User: How can a nanobody grip a site that mixes exposed backbone, greasy side chains and acidic groups, each needing a different chemical partner? The target is profilin from Cryptosporidium.

Target sequence: MASAWDNLLKEWLIDTKTVCLAGLCSISSHSIYAACSDEGDPWKELIKEDHEVNVTQVDGVSEAPETVNELSTIISAVSEGSSPKGVWVGGKQYRIISVEKGFEQNNINVIFCTRNQGGCFLVDTGNDNVVICVYDETKNQVAGNCKKNALVFAEYLAAQGY

Starting nanobody: DVQLVESGGGLVQPGGSLRLSCAASGRTDSIAVTGWFRQAPGKAREFVVAIDFLGKTYDAVSLEGRFTISRDNAKNTVYLQINSLRPEDTAVYYCASSTNSRGHRAPDEDFYDYWGQGTLVTVSS

Folding the sequences together gives this model.
């Protein structure tokens, strides 16, 4: 049975058909507390177990394995505007291509990330909550529509103190 | 599944106040909206007020702000404070819950998935 938070994601994001996977996380708790997807099990689609990636070291030549916790990469992206290990959502790696702070004269920060045939928006409401919205170009979803709906939802949450 | 139990009803004098409780059990994390309805003798059940899980309230316009809803998440309980009681407030009061977060639909009885059994409020004339 889906939580009230999961159903909120469905009604505001998934049902628009512009977002195929959505989540909510808390920065301070370092936890995901809501998930919804258009297909499959939302929790299995949103977050995968820790894995390793090879990261080029400061010498620019050598590589060493580093553990990736996907949620940590999401939080790093919204908190610092960067994530050296990439941004990982649902086992897929995204690259940050824009960072917008204080969007629409508020404390909402927007991180836009892309990968082949898709992307995601990580939207910090300014109240400890991050909205995660994924779009899939093979489903005729596009960044502009995903961003618009992610922002509308994030502004709604911020207005309620979230 | 969600179970709702109302309490706090009773006999009160006009001008008095009463606080009703709606205690929820079961899958309480699925509750998006909790609403209060009432049914006076011989009348259709009518919407009073609702609150969503984010704290936004939805009031019936005709009740002049005499009904205040609040919630206590730690106790999984929603309260209805009724002030300045009048004889026409005599009714069975029901709480109901919905998993649907579209709180603007709170006045619609079909919006709700679970209902309590009701608690009787009698205001002496």
């Amino acid at each position: 049975m889906a939580s009230a938070w999961d159903n909120l994601l469905k009604e505001w994001l998934i049902d628009t058909k512009t977002v195929c996977l959505a989540g909510l996380c808390s920065i301070s708790s370092h936890s995901i507390y809501a998930a919804c997807s258009d297909e499959g099990d939302p929790w299995k689609e949103l977050i995968k177990e820790d894995h390793e990636v090879n990261v080029t070291q400061v010498d620019g030549v050598s590589e060493a394995p580093e553990t990736v916790n996907e949620l940590s990469t999401i939080i790093s992206a919204v908190s610092e505007g960067s994530s050296p290990k990439g941004v990982w959502v649902g086992g897929k790696q995204y690259r940050i291509i824009s960072v917008e702070k204080g969007f629409e004269q508020n404390n909402i920060n927007v991180i836009f990330c892309t990968r082949n045939q898709g992307g995601c928006f990580l939207v910090d409401t300014g109240n400890d909550n991050v909205v995660i919205c994924v779009y899939d170009e093979t489903k005729n979803q596009v960044a502009g529509n995903c961003k618009k709906n992610a922002l509308v939802f994030a502004e709604y949450l911020a207005a309620q103190g979230y | 599944d969600v179970q709702l139990v109302e309490s706090g009803g009773g006999l009160v004098q006009p001008g008095g106040s009463l606080r009703l409780s709606c205690a929820a059990s079961g899958r309480t994390d699925s509750i998006a909206v909790t609403g209060w309805f009432r049914q006076a003798p011989g009348k259709a059940r009518e919407f009073v007020v609702a609150i969503d899980f984010l704290g936004k309230t939805y009031d019936a316009v005709s009740l002049e702000g005499r009904f205040t809803i609040s919630r206590d998440n730690a106790k999984n309980t929603v309260y209805l404070q009724i002030n300045s009681l009048r004889p026409e407030d005599t009714a069975v009061y029901y709480c109901a819950s919905s998993t649907n977060s579209r709180g603007h639909r709170a006045p619609d009885e079909d919006f709700y998935d679970y209902w309590g059994q009701g608690t009787l409020v009698t205001v002496s004339s």

Expert: It has to cover the nonpolar surface while replacing the hydrogen bonds that polar groups lose when water leaves. All structures and outcomes here are computed predictions about the interface, not measurements. Numbering is sequential along each chain, rather than by an antibody scheme.

User: Each swap is made in the best binder so far, the incumbent. In CDR1, Ser30 rests against the target's Met1. What is the impact of tyrosine in place of Ser30?

Expert: Predicted binding strength falls sharply, so the starting design stays. The variant cannot be placed reliably on the target, perhaps because there is too little room for a ring here.

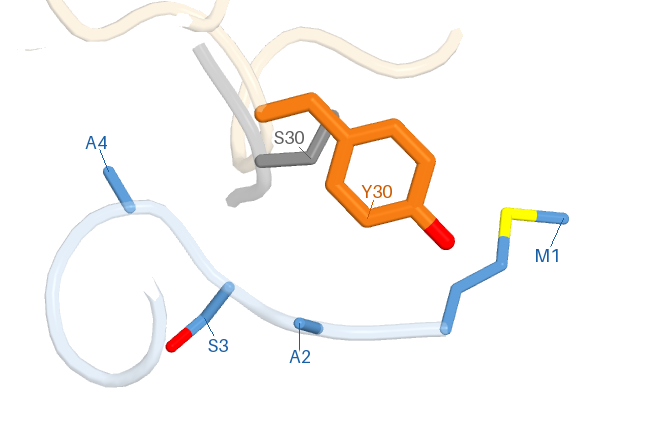
Tyrosine (orange) in place of the binder's Ser30 (gray), with target residues Met1 through Ala4 in blue. These views use one predicted model apiece and draw its polar contacts as dashes; a bond that most other predictions lack is treated as absent in the text.

User: Arg27, also in CDR1, lies against the target's Met1 and hydrogen-bonds to its backbone. Does tyrosine in place of Arg27 affect binding?

Expert: It seems to: predicted binding improves, and this variant becomes the incumbent. Tyr27 keeps both interactions, so the contacts alone don't explain the gain. A neutral ring may suit the greasy methionine better than a flexible, charged chain does.

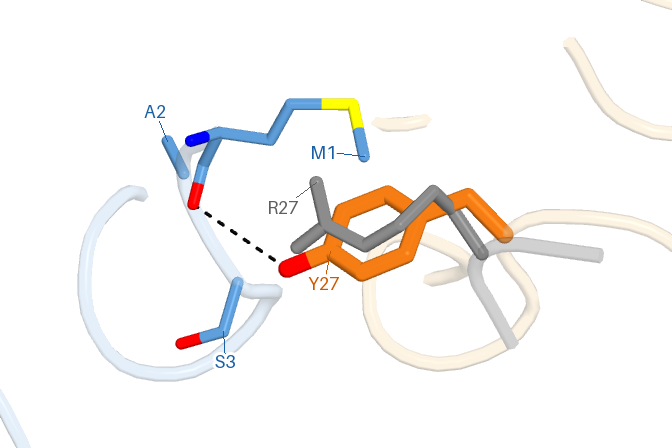
Tyrosine in place of Arg27, beside the target's Met1, Ala2 and Ser3.

User: Ala32 in CDR1 only grazes the target's Ala4. Would isoleucine in place of Ala32 be a step backward?

Expert: Yes, modelled binding worsens greatly, and alanine stays. No dependable arrangement of the complex emerges. Light contact need not mean spare room, and a larger side chain may crowd the target or the binder's own loop.

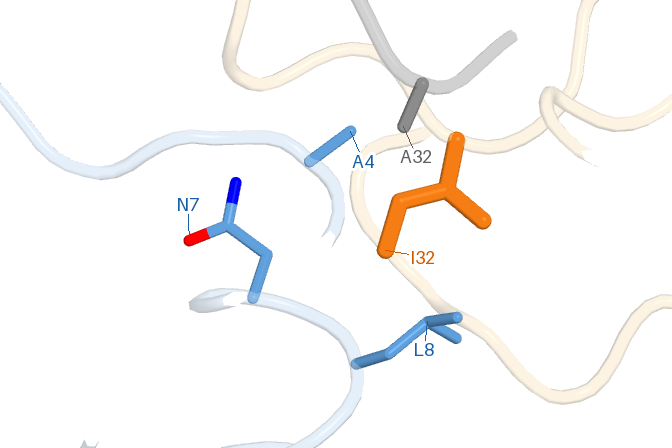
Isoleucine in place of Ala32, with the target's Ala4, Asn7 and Leu8.

User: Ser101 in CDR3 hydrogen-bonds to the target's Glu11 through both backbone and side chain. What's the verdict on threonine in place of Ser101?

Expert: Favorable: binding is predicted to be stronger, and the swap joins Tyr27 in the incumbent. Thr101 loses the backbone bond but keeps the side-chain bond, and now nestles against the target's Asn7 and Leu8. Its extra methyl group probably fills a small space along that helix while the hydroxyl still serves the glutamate.

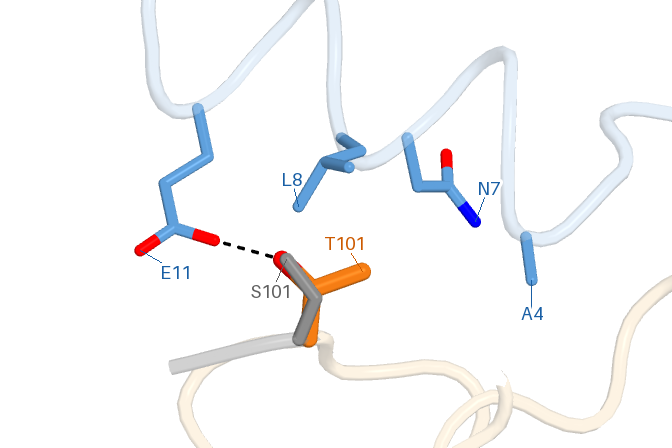
Threonine in place of Ser101, with the target's Ala4, Asn7, Leu8 and Glu11.

User: Back to the alanine that brushes the target's Ala4. Predict how methionine in place of Ala32 affects complex formation.

Expert: Complex formation is predicted to be strongly disfavored, so the swap is dropped. There is no trustworthy placement from which to read contacts. Flexible methionine fares as poorly as branched isoleucine, which suggests that size is the trouble.

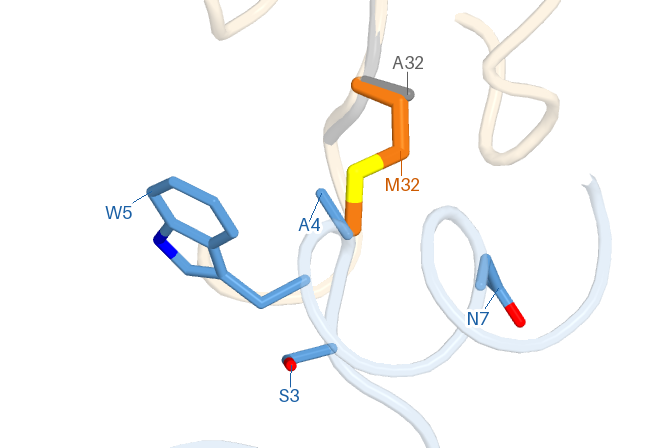
Methionine in place of Ala32, overlaid on the earlier design's pose, with the target's Ser3, Ala4, Trp5 and Asn7.

User: In the current incumbent, Ser30 just skims the target's Ala2, Ser3 and Ala4. What does asparagine in place of Ser30 do to binding strength?

Expert: Computed binding strength decreases, and serine stays. Asn30 skims the same residues, but the backbone hydrogen bond from the binder's Thr99 to the target's Asn7 disappears. Together with the tyrosine result, this suggests that added bulk here shifts how the binder sits.

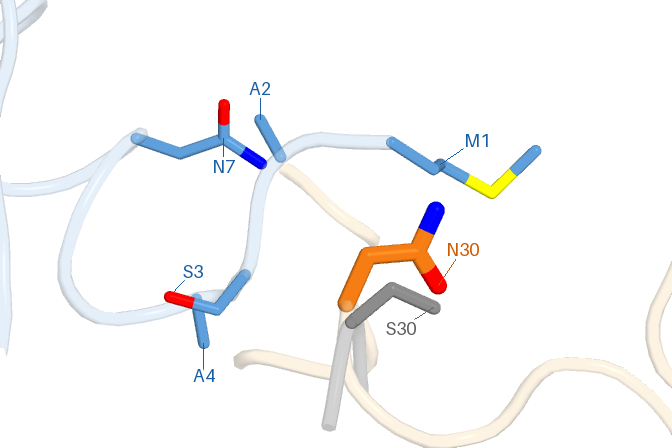
Asparagine in place of Ser30, with the target's Met1 through Ala4 and Asn7.

User: Asp52 in CDR2 makes only glancing contact with the target's Tyr156. Does asparagine in place of Asp52 change binding?

Expert: It doesn't appear to in the predictions, so Asp52 remains. Asn52 does form a hydrogen bond to that tyrosine, but the bond may merely repay the cost of displacing water.

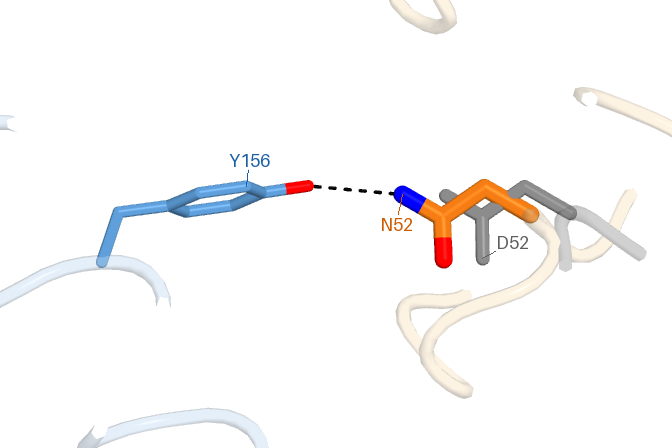
Asparagine in place of Asp52, beside the target's Tyr156.

User: Thr101 sits against the target's Asn7 and Leu8 and hydrogen-bonds to Glu11. Would histidine in place of Thr101 set the binder back?

Expert: Yes, expected binding is much worse, and threonine stays. His101 touches the target's Leu8 and Glu11 and still bonds to the latter, but its contact with Asn7 is gone, as is the bond from the binder's Thr99 to Asn7. The ring probably pushes the loop out of position.

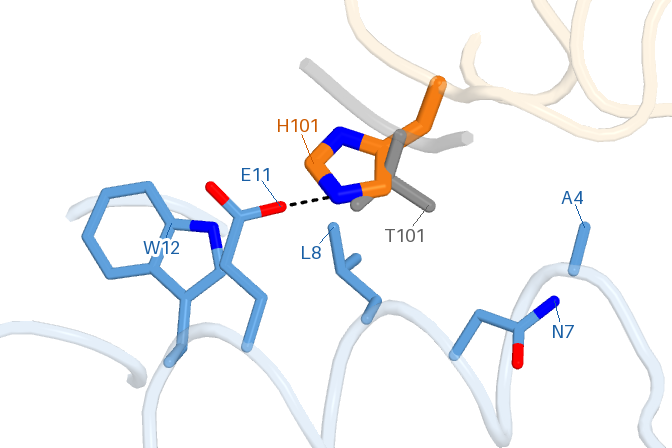
Histidine in place of Thr101, with the target's Asn7, Leu8, Glu11 and Trp12.

User: Phe53 in CDR2 presses against the target's Ala4, Trp5 and Leu8. What's the binding verdict on proline in place of Phe53?

Expert: Unfavorable: predicted binding is far weaker, and the incumbent stands. The variant finds no convincing seat on the target. Proline both removes the aromatic cover from a hydrophobic patch and constrains the backbone, and either could be responsible.

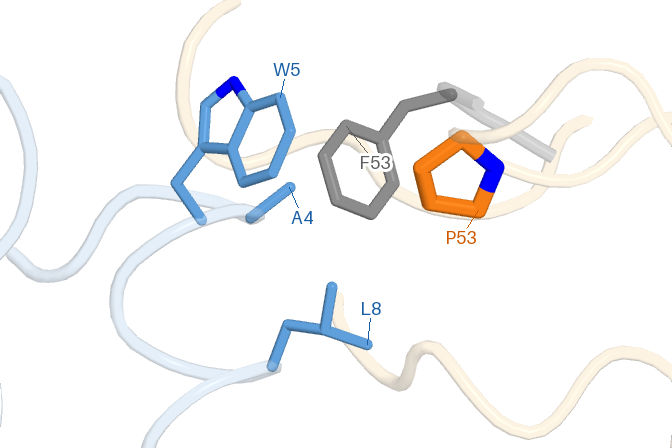
Proline in place of Phe53, overlaid on the earlier design's pose, with the target's Ala4, Trp5 and Leu8.

User: Thr101 still meets the target's Asn7, Leu8 and Glu11. What would tyrosine in place of Thr101 do to complex formation?

Expert: It is predicted to be heavily disfavored, so threonine is kept. The modelled complex is too uncertain to show new contacts. As with histidine, a ring seems too large for a space that accepts serine or threonine.

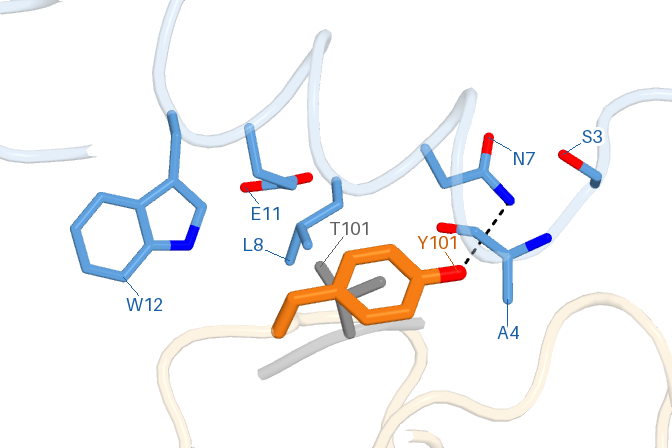
Tyrosine in place of Thr101, with the target's Asn7, Leu8, Glu11 and Trp12.

User: Leu54 in CDR2 tucks against the target's Trp5, Tyr156, Gln160 and Tyr162. Identify the impact of isoleucine in place of Leu54.

Expert: Predicted binding strength decreases, and leucine stays. Ile54 reaches the same residues, so the contacts offer no explanation. Branching closer to the backbone may fit this largely aromatic surface less snugly.

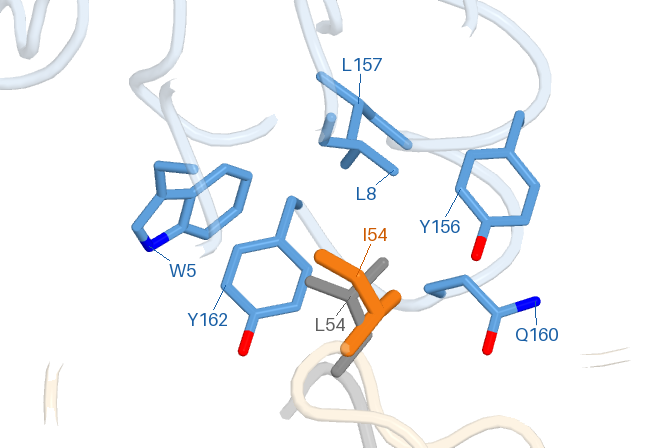
Isoleucine in place of Leu54, with the target's Trp5, Tyr156, Gln160 and Tyr162.

User: Asn100 in CDR3 has no consistent contact with the target. Tell me whether serine in place of Asn100 affects binding.

Expert: It seems to: modelled binding improves, and the swap is carried forward with Tyr27 and Thr101. Ser100 hydrogen-bonds to the target's Glu11, and the backbone of the binder's Thr101 now does too. The short hydroxyl side chain probably lets the loop gather its donors around the carboxylate.

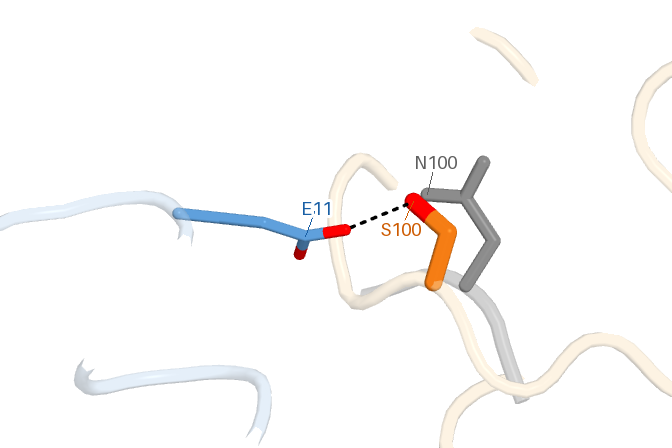
Serine in place of Asn100, beside the target's Glu11.

User: Thr101 now holds the target's Glu11 by backbone and side chain, while touching Asn7 and Leu8. Would proline in place of Thr101 be a step backward?

Expert: Yes, computed binding worsens, and the incumbent is unchanged. Pro101 touches those same residues but makes no hydrogen bond, having neither a hydroxyl nor a backbone NH. The binder's Ser100 also loses its bond to the target's Glu11, and its Tyr27 loses a contact with the target's Ala2. Proline seems compact enough to fit but unable to support the polar network.

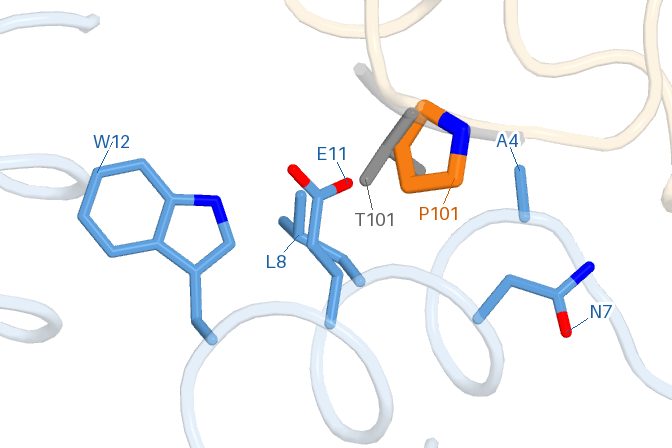
Proline in place of Thr101, with the target's Asn7, Leu8, Glu11 and Trp12.

User: Thr99 in CDR3 uses its backbone to hydrogen-bond to the target's Asn7. What's the verdict on alanine in place of Thr99?

Expert: Indifferent: no real change in predicted binding, so Thr99 remains. Ala99 makes the same bond, which suggests that the threonine side chain contributes little.

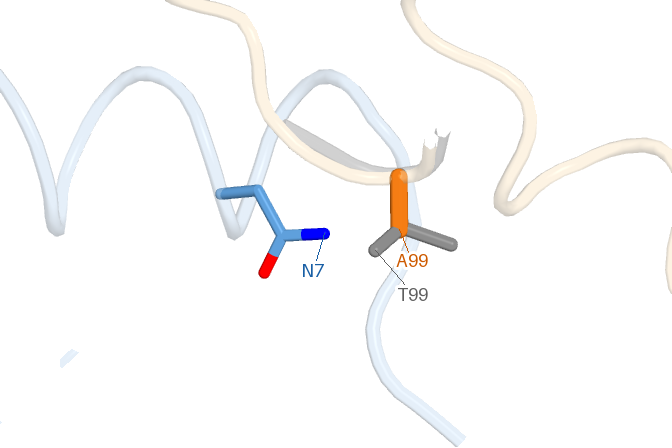
Alanine in place of Thr99, beside the target's Asn7.

User: Arg102 in CDR3 lies along the target's Glu11 and forms salt bridges with it and Asp15. Predict the effect of glycine in place of Arg102 on complex formation.

Expert: Complex formation is predicted to be strongly disfavored, and arginine stays. Gly102 makes a backbone hydrogen bond to that glutamate, but the salt bridges vanish, along with the bond from the binder's Ser100. Losing the positive charge beside an acidic patch is the likely cause, and glycine may also loosen the loop.

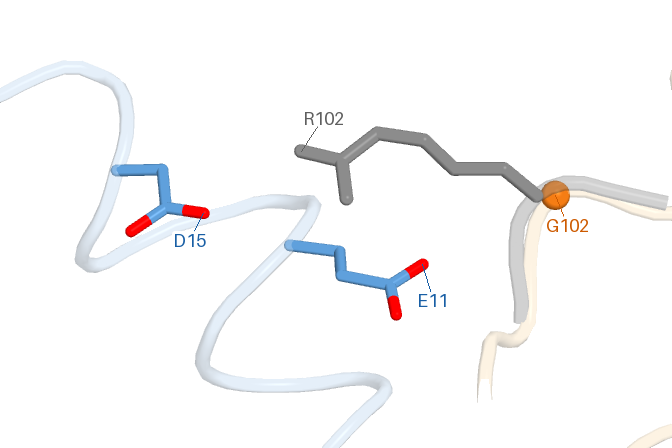
Glycine in place of Arg102, with the target's Glu11 and Asp15.

User: Which design comes out best overall?

Expert: The one with tyrosine in place of Arg27, serine in place of Asn100 and threonine in place of Ser101. It is predicted to bind far better than the starting nanobody, and its interface is modelled with confidence.

Final sequence: DVQLVESGGGLVQPGGSLRLSCAASGYTDSIAVTGWFRQAPGKAREFVVAIDFLGKTYDAVSLEGRFTISRDNAKNTVYLQINSLRPEDTAVYYCASSTSTRGHRAPDEDFYDYWGQGTLVTVSS

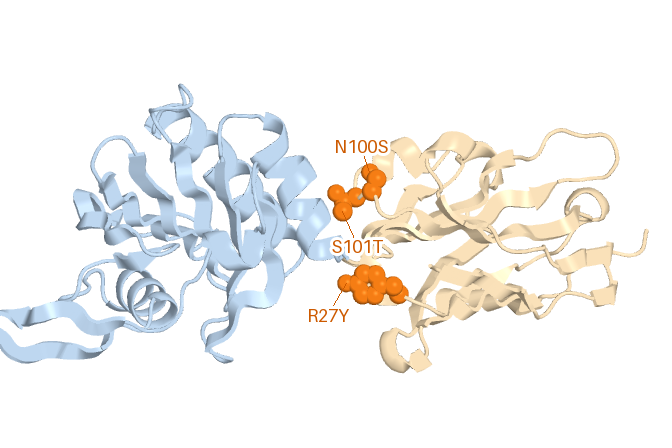
The whole final complex, with the target pale blue, the binder pale orange and the side chains that differ from the start as orange spheres.

User: So what does this target want from a binder?

Expert: The predictions favor a different chemistry in each loop. In CDR1, Tyr27 covers the target's Met1 and Ala2, while the binder's Asp29 bonds backbone to backbone with the target's Ala4. In CDR2, they favor hydrophobic side chains of the proper shape: Phe53 over the target's Ala4, Trp5 and Leu8, and Leu54 against its Trp5, Tyr156 and Tyr162.

In CDR3, they favor small hydroxyl side chains at 100 and 101 around the target's Glu11, followed by positively charged Arg102 to pair with that glutamate and Asp15. The binder's position 99 holds the target's Asn7 through its backbone and accepts either threonine or alanine.

The predictions argue against added bulk at binder positions 30 and 32, aromatic rings at 101, proline at 53 or 101, isoleucine at 54, and glycine at 102. An extra hydrogen bond, as at 52, need not help, and the predicted gains come from swaps that keep a position's existing partners or give it new ones without apparent crowding.